Side-chain changes in a minibinder against a bacterial CRISPR-associated protein

A phenylalanine projecting from a helix is the most distinctive residue of this site on the target, a bacterial CRISPR-associated protein. In the starting design, an 89-residue minibinder, side chains from several helices gathered around its ring. All structures and binding changes described here were predicted by computation, and none was observed in an experiment.

Target sequence: MYLVFSHSLTKEQEEDARKSLKIDKFIYMPDELKNIWANINPYGELPTDDIQKIKDYLYDNAKKGDFILIQGDFGAVFNLVKWCFENDFVPVYSTTKRVHQEKTLKSGQVESRKIFKHVNFRRYI

Starting binder sequence: SAEFEEAKRLARELIAEFDAMSDWQVMKYVGNPKGYNYFISLLNQFKRLLDEEGDPSDDELTREVEEMFSRAVRASYELGPAYKAAVNQ

Co-folded model of the target and the binder:
Amino acid sequence: MYLVFSHSLTKEQEEDARKSLKIDKFIYMPDELKNIWANINPYGELPTDDIQKIKDYLYDNAKKGDFILIQGDFGAVFNLVKWCFENDFVPVYSTTKRVHQEKTLKSGQVESRKIFKHVNFRRYI
Amino acid sequence: SAEFEEAKRLARELIAEFDAMSDWQVMKYVGNPKGYNYFISLLNQFKRLLDEEGDPSDDELTREVEEMFSRAVRASYELGPAYKAAVNQ
């Protein structure tokens, strides 16, 4: 599975991908491409030249039928997922739910935070 | 926050509009620059605010937004070439 994703997979995500999608390897993008994907400007025009670098990387390294996790800026995701369809790659995203988690600090104070829990992988179908 | 509540209201409104549309109408909507830009901007705003302020009560709306997005990409891919060919005749 190729990862077009600005975060690291959790243990739950890796376990689910191995079980439900039969994934053996998780392949993160080179740091240059990770930085492009993580820093897409949400204002203004889509940086198509920068996204093309990610497409070229995937085209040169991935094979037909490979799963590609794609999550990030919706404009960039729309563009890349459509390209994946055109090239017979299988674009997916991780579905999550929010869970309130209370954490008691060493001081005895209670910190409430929201965490994302992985549910499953869905195809962009 | 008032910003997040407004983003959720607009997202629900857009979901209702898309639910009333055929896949062809969805493709036309996101094929138009104004529709596309509104759609993408709203979804990015919703996701940003969801990450900052979301809780478990927002999970159903989040799934509906994800489904609307996936449908829009698929409609654009499947129907876009046929529409462009028809318009260019």

That phenylalanine, F78, lay near target F74, V81 and F85 on a hydrophobic helical face, beside strands bearing Y93, R98, K114 and R122. The binder met this surface mainly with its third and fourth helices. Each candidate was made from the best design so far and compared with it, and mutations were carried forward only when the prediction improved.

The first candidate, Y36->N + L50->W, was predicted to bind about as well as the starting design. Binder Y36 had rested against target F78, a contact the smaller asparagine lost. W50 preserved the leucine's interactions with target R98 and also reached F116, so gain and loss may have cancelled.

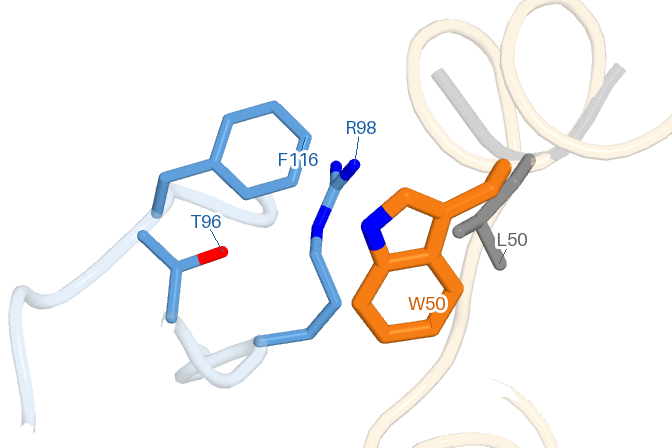
L50->W beside target T96, R98 and F116, with the old side chain gray, the new one orange and target residues blue. Throughout, dashed lines are the polar contacts of just the one model drawn; the text goes by what most predictions agree on, which may be fewer bonds.

L50->K was disfavored by the calculation. The leucine had lain against target R98 and hydrogen-bonded to it through the backbone, whereas the lysine variant could not be placed reliably. A positive charge beside that arginine was a plausible cause.

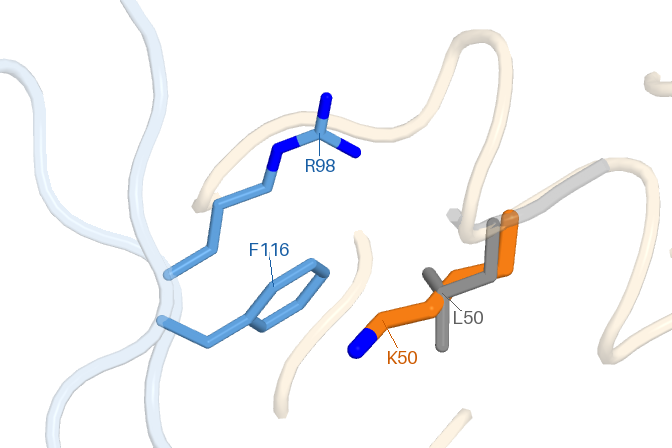
L50->K with target R98 and F116.

With I40->F + K47->V, the design was predicted to bind worse. Binder I40 had fitted against target F74, G75 and F78, and binder K47 against F74, but no dependable arrangement emerged for the variant. The new ring may have been too bulky, although neither mutation was tested alone.

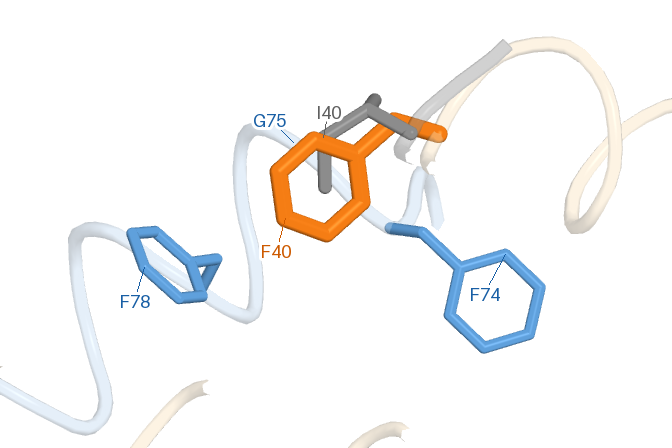
I40->F with target F74, G75 and F78.

D55->S + R74->W left predicted binding essentially unchanged. The serine gave up the aspartate's contact with target K114 and only grazed R98. The tryptophan stayed against target I125 but lacked the arginine's contact with F85, so its large ring found no additional partner.

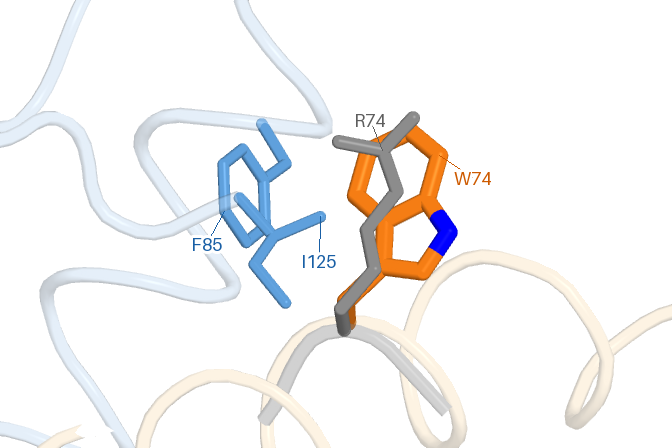
R74->W beside target F85 and I125.

The calculation was indifferent to F39->I + E66->Y + E67->Q. Binder position 39 lost touch with target F78, and position 67 lost its salt bridge to target R122. Y66 kept the glutamate's contact with target Y93 and extended to F74, perhaps compensating for those losses.

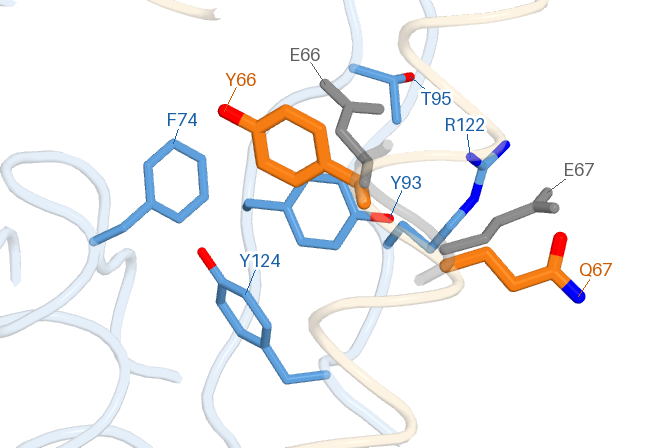
E66->Y + E67->Q among target F74, Y93, T95, R122 and Y124.

Y36->F + P56->E also made no appreciable difference to the prediction. Binder F36 still met target F78, suggesting that this contact did not need the tyrosine hydroxyl. The proline had sat against target R98 and H100, while the glutamate merely brushed R98 and formed no salt bridge despite its opposite charge.

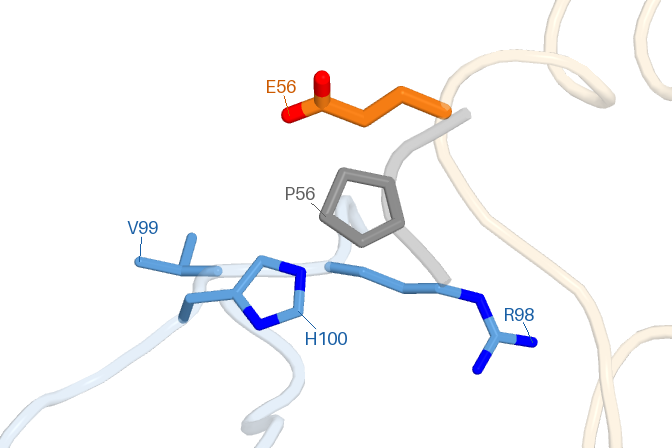
P56->E near target R98, V99 and H100.

Q25->E + K47->Q + E53->A was predicted to bind better and became the best design so far. Binder Q47 retained the lysine's contact with target F74 while removing a positive charge close to R98. Position 25 had no lasting contact before or after, and position 53 lost a backbone hydrogen bond to target K114. Relief of repulsion was a reasonable explanation, but the credit could not be assigned to one mutation.

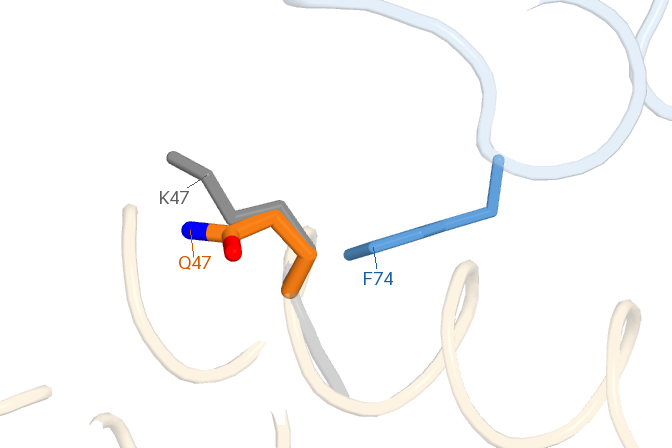
K47->Q beside target F74.

V73->D was strongly disfavored by the calculation. The valine, on the binder's fourth helix, had nestled among target F78, V81, K82 and F85, and the variant had no trustworthy bound position. Burying a carboxylate in such nonpolar surroundings probably cost more than the nearby lysine could repay.

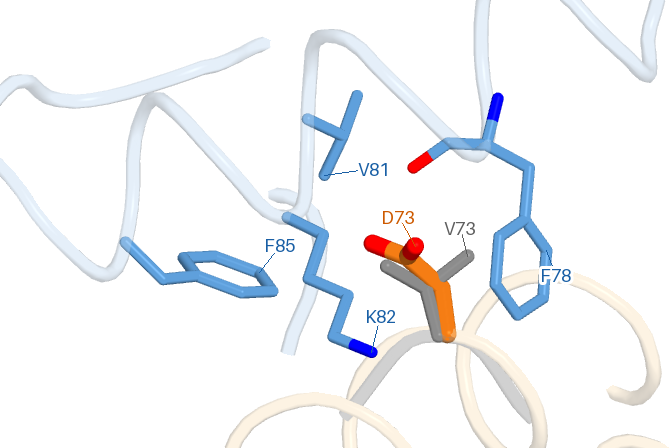
V73->D laid onto the earlier design's pose, with target F78, V81, K82 and F85.

At the same position, V73->L was predicted to bind worse. Leucine kept target F78, V81 and K82 but exchanged F85 for Y124. Binder V30 also lost target F78 and binder R74 lost F85, although binder E66 gained a salt bridge to target R122. Shape therefore seemed to matter here as well as hydrophobicity.

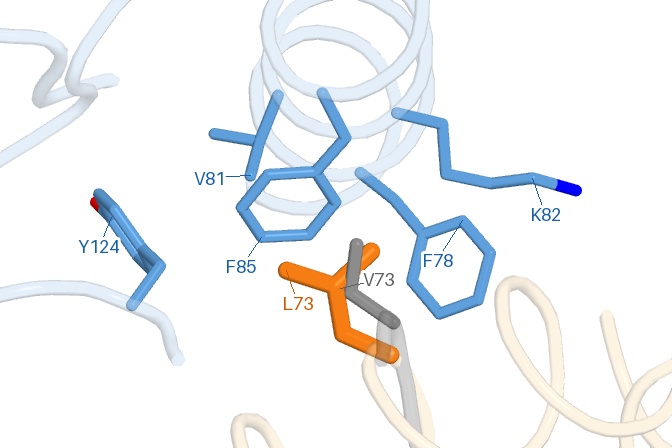
V73->L among target F78, V81, K82, F85 and Y124.

Predicted binding fell sharply with N44->K + L50->Y + D55->N. Binder N44 had hydrogen-bonded to target D73 and the backbone of F74, while binder L50 and D55 had touched target R98 and K114, respectively. The variant's placement was uncertain. Losing the short amide's hydrogen bonds may have been responsible, though the other mutations could have contributed.

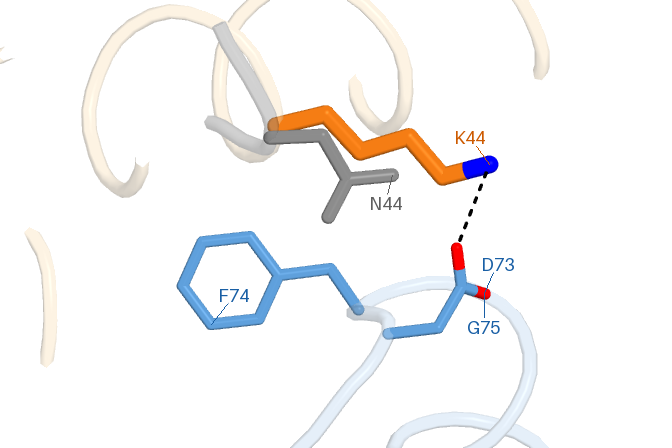
N44->K with target D73, F74 and G75.

The calculation disfavored Y77->L. Like the tyrosine, the leucine lay against target F85 and E86. Elsewhere, binder V30 and F39 parted from target F78, while binder R63 and E66 gained contacts with target R122. The broad aromatic ring may have seated this end of the helix better.

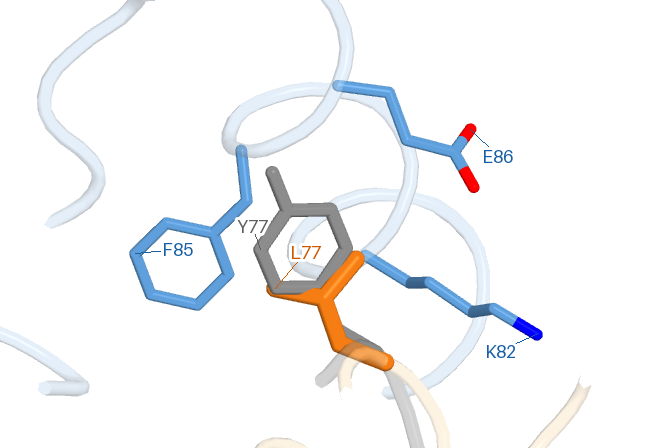
Y77->L beside target K82, F85 and E86.

V73->I + K84->E was favored by the calculation, and both mutations were carried forward. Isoleucine preserved the valine's contacts with target F78, V81, K82 and F85, and binder G54 gained a backbone hydrogen bond to target K114. Unlike leucine, isoleucine adds bulk while keeping valine's branch next to the backbone, which may have filled the space more snugly. Binder position 84 had no stable contact in either form, but an effect of its charge reversal could not be excluded.

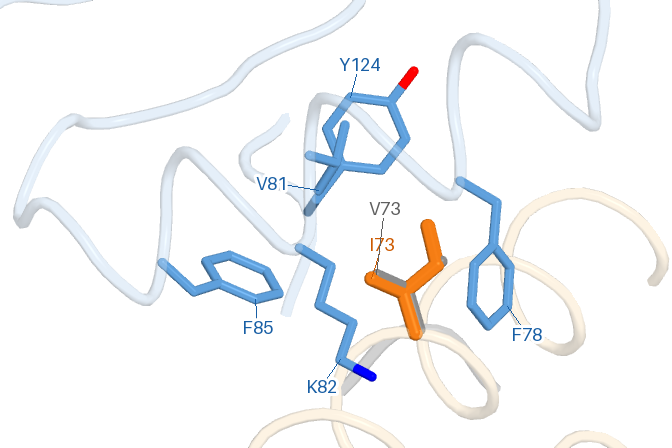
V73->I among target F78, V81, K82, F85 and Y124.

The candidate carrying N44->Y + L50->E + S76->V was predicted to bind far worse. It removed the side chains that hydrogen-bonded to target D73, F74 and K82, along with the leucine lying against target R98, and no reliable complex was obtained. A second large decline involving binder N44 suggested that the asparagine mattered, without isolating it.

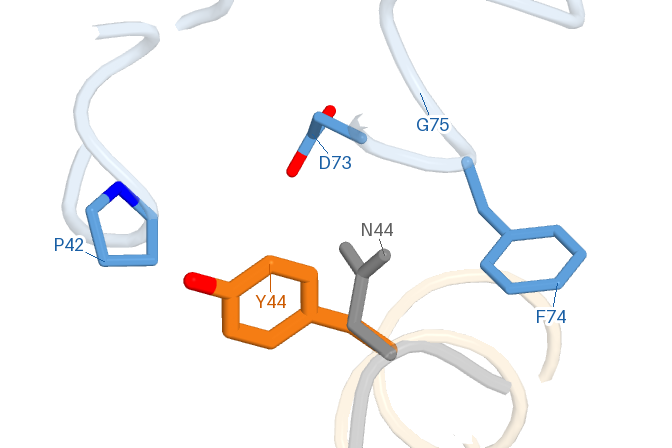
N44->Y superimposed on the earlier design's pose, with target P42, D73, F74 and G75.

L43->V weakened predicted binding. Both side chains touched target F74 from the binder's third helix, so the contacts did not explain the result. The shorter valine may have covered the ring less fully or suited the helix less well.

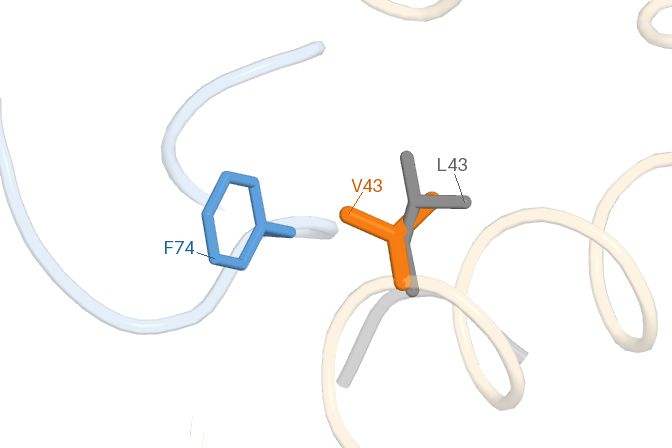
L43->V beside target F74.

For I73->K + S76->A, much worse binding was predicted. Binder I73 had occupied the patch around target F78, V81 and F85, and binder S76 had hydrogen-bonded to target K82. The variant could not be positioned with confidence. As with aspartate, a charge at position 73 was the likely difficulty, possibly compounded by the missing hydroxyl.

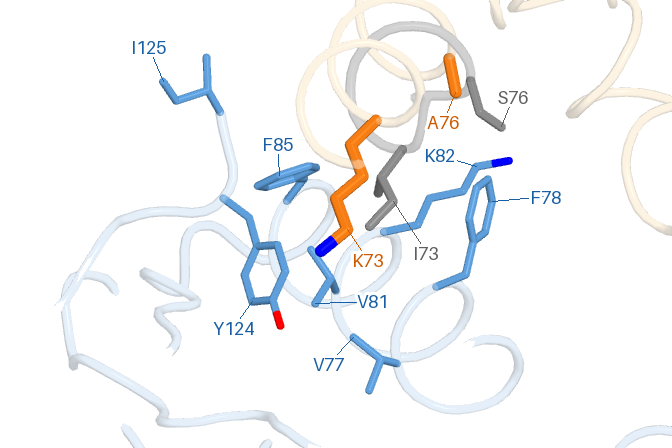
I73->K + S76->A laid onto the earlier design's pose, with target residues including F78, V81, K82 and F85.

R63->S was heavily disfavored by the calculation. In the best design so far, this arginine hydrogen-bonded to the backbone of target T96, despite lying near the like charge of target R122. With serine, no convincing binding geometry remained. The long side chain's reach apparently outweighed any repulsion.

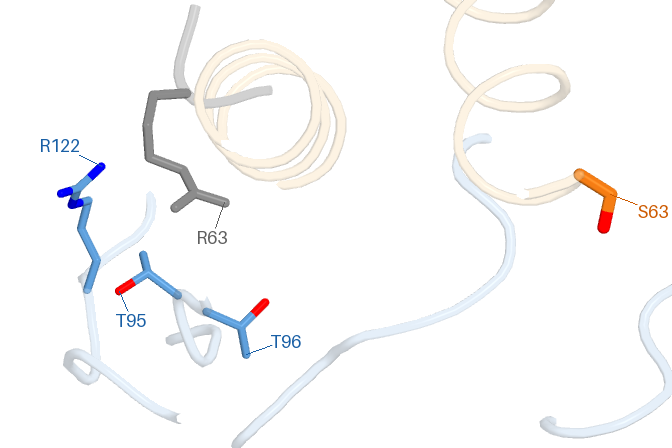
R63->S superimposed on the earlier design's pose, with target T95, T96 and R122.

D51->G was predicted to bind better and was retained. The aspartate, near the end of the binder's third helix, had by then only a marginal contact with target R98. After the mutation, the backbones of binder G51 and G54 both hydrogen-bonded to R98, and binder L50 reached target F116. Glycine's flexibility may have let this segment settle closer, offsetting the loss of binder D59's salt bridge to R98 and binder V30's contact with target F78.

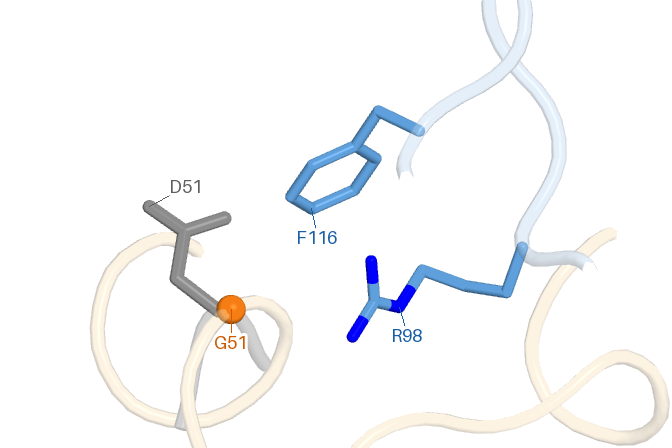
D51->G beside target R98 and F116.

The prediction worsened with E66->A. Alanine still touched target Y93, as the glutamate had, but hydrogen bonds from binder G54 to target K114 and from binder R63 to target T96 disappeared. The glutamate may have helped to orient R63, one helical turn away.

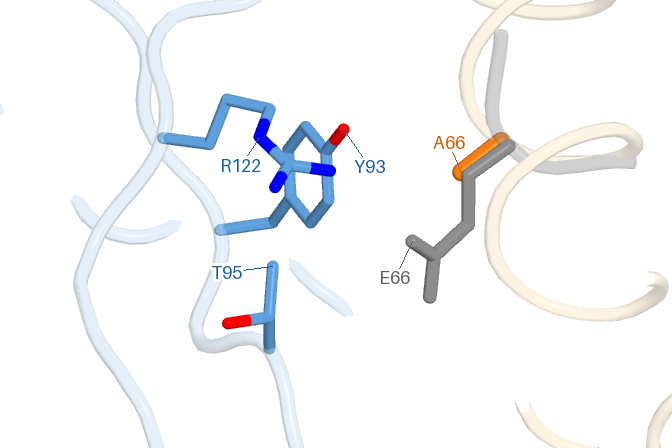
E66->A with target Y93, T95 and R122.

S76->A + A86->L was disfavored by the calculation. Binder A76 remained against target F78 and K82 but could not form the serine's hydrogen bond to K82, and binder position 86 made no persistent contact either way. Added contacts of binder V30 with target F78 and binder S70 with target Y124 did not compensate. The lost hydroxyl was the likelier cause, although it was never tested alone.

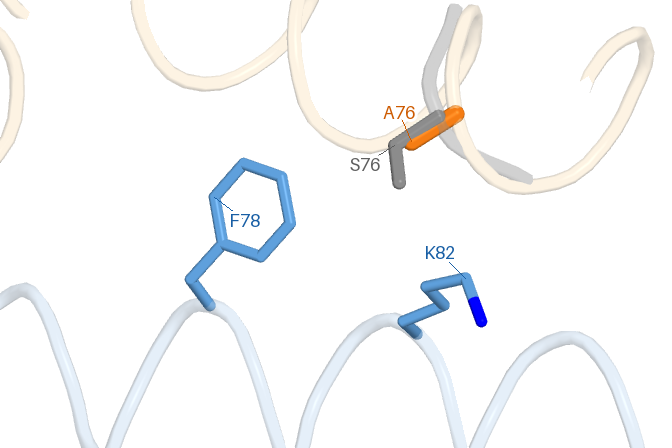
S76->A beside target F78 and K82.

The best design overall combined Q25->E + K47->Q + D51->G + E53->A + V73->I + K84->E. It was predicted to bind far better than the starting design, with a confidently modelled interface.

Final binder sequence: SAEFEEAKRLARELIAEFDAMSDWEVMKYVGNPKGYNYFISLLNQFQRLLGEAGDPSDDELTREVEEMFSRAIRASYELGPAYEAAVNQ

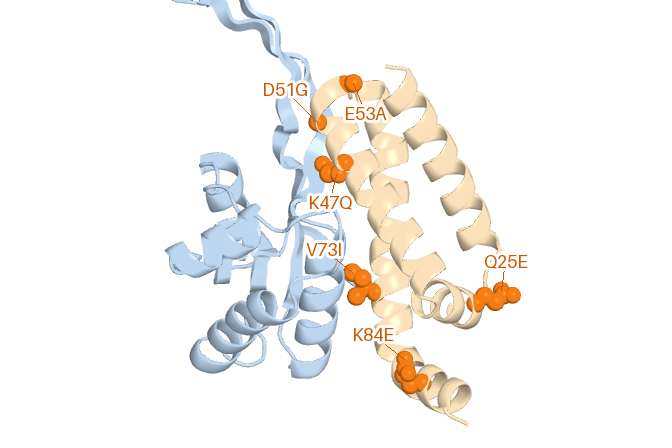
The whole final complex, with the target pale blue, the binder pale orange and the side chains that differ from the start as orange spheres.

Against this target, the predictions favored a closely fitted hydrophobic surface over F74, F78, V81 and F85, supplied by binder I40, L43, F69, I73 and Y77. Binder position 73 did best with a nonpolar, beta-branched side chain, position 43 preferred leucine to valine, and position 77 preferred tyrosine to leucine. Around that core, they favored keeping the binder's polar links: N44 to target D73 and F74, S76 to target K82, and R63 to the backbone of target T96, with binder E66 close by. The evidence for N44 and S76 came only from combined mutations.

Near target R98, the favored binder had a neutral residue at position 47, leucine at 50 and glycine at 51, with its backbone available for hydrogen bonding. The changes to avoid, according to the predictions, were a charge at binder position 73, a positive side chain beside target R98, and removal of the hydrogen-bonding side chains that bordered the hydrophobic core.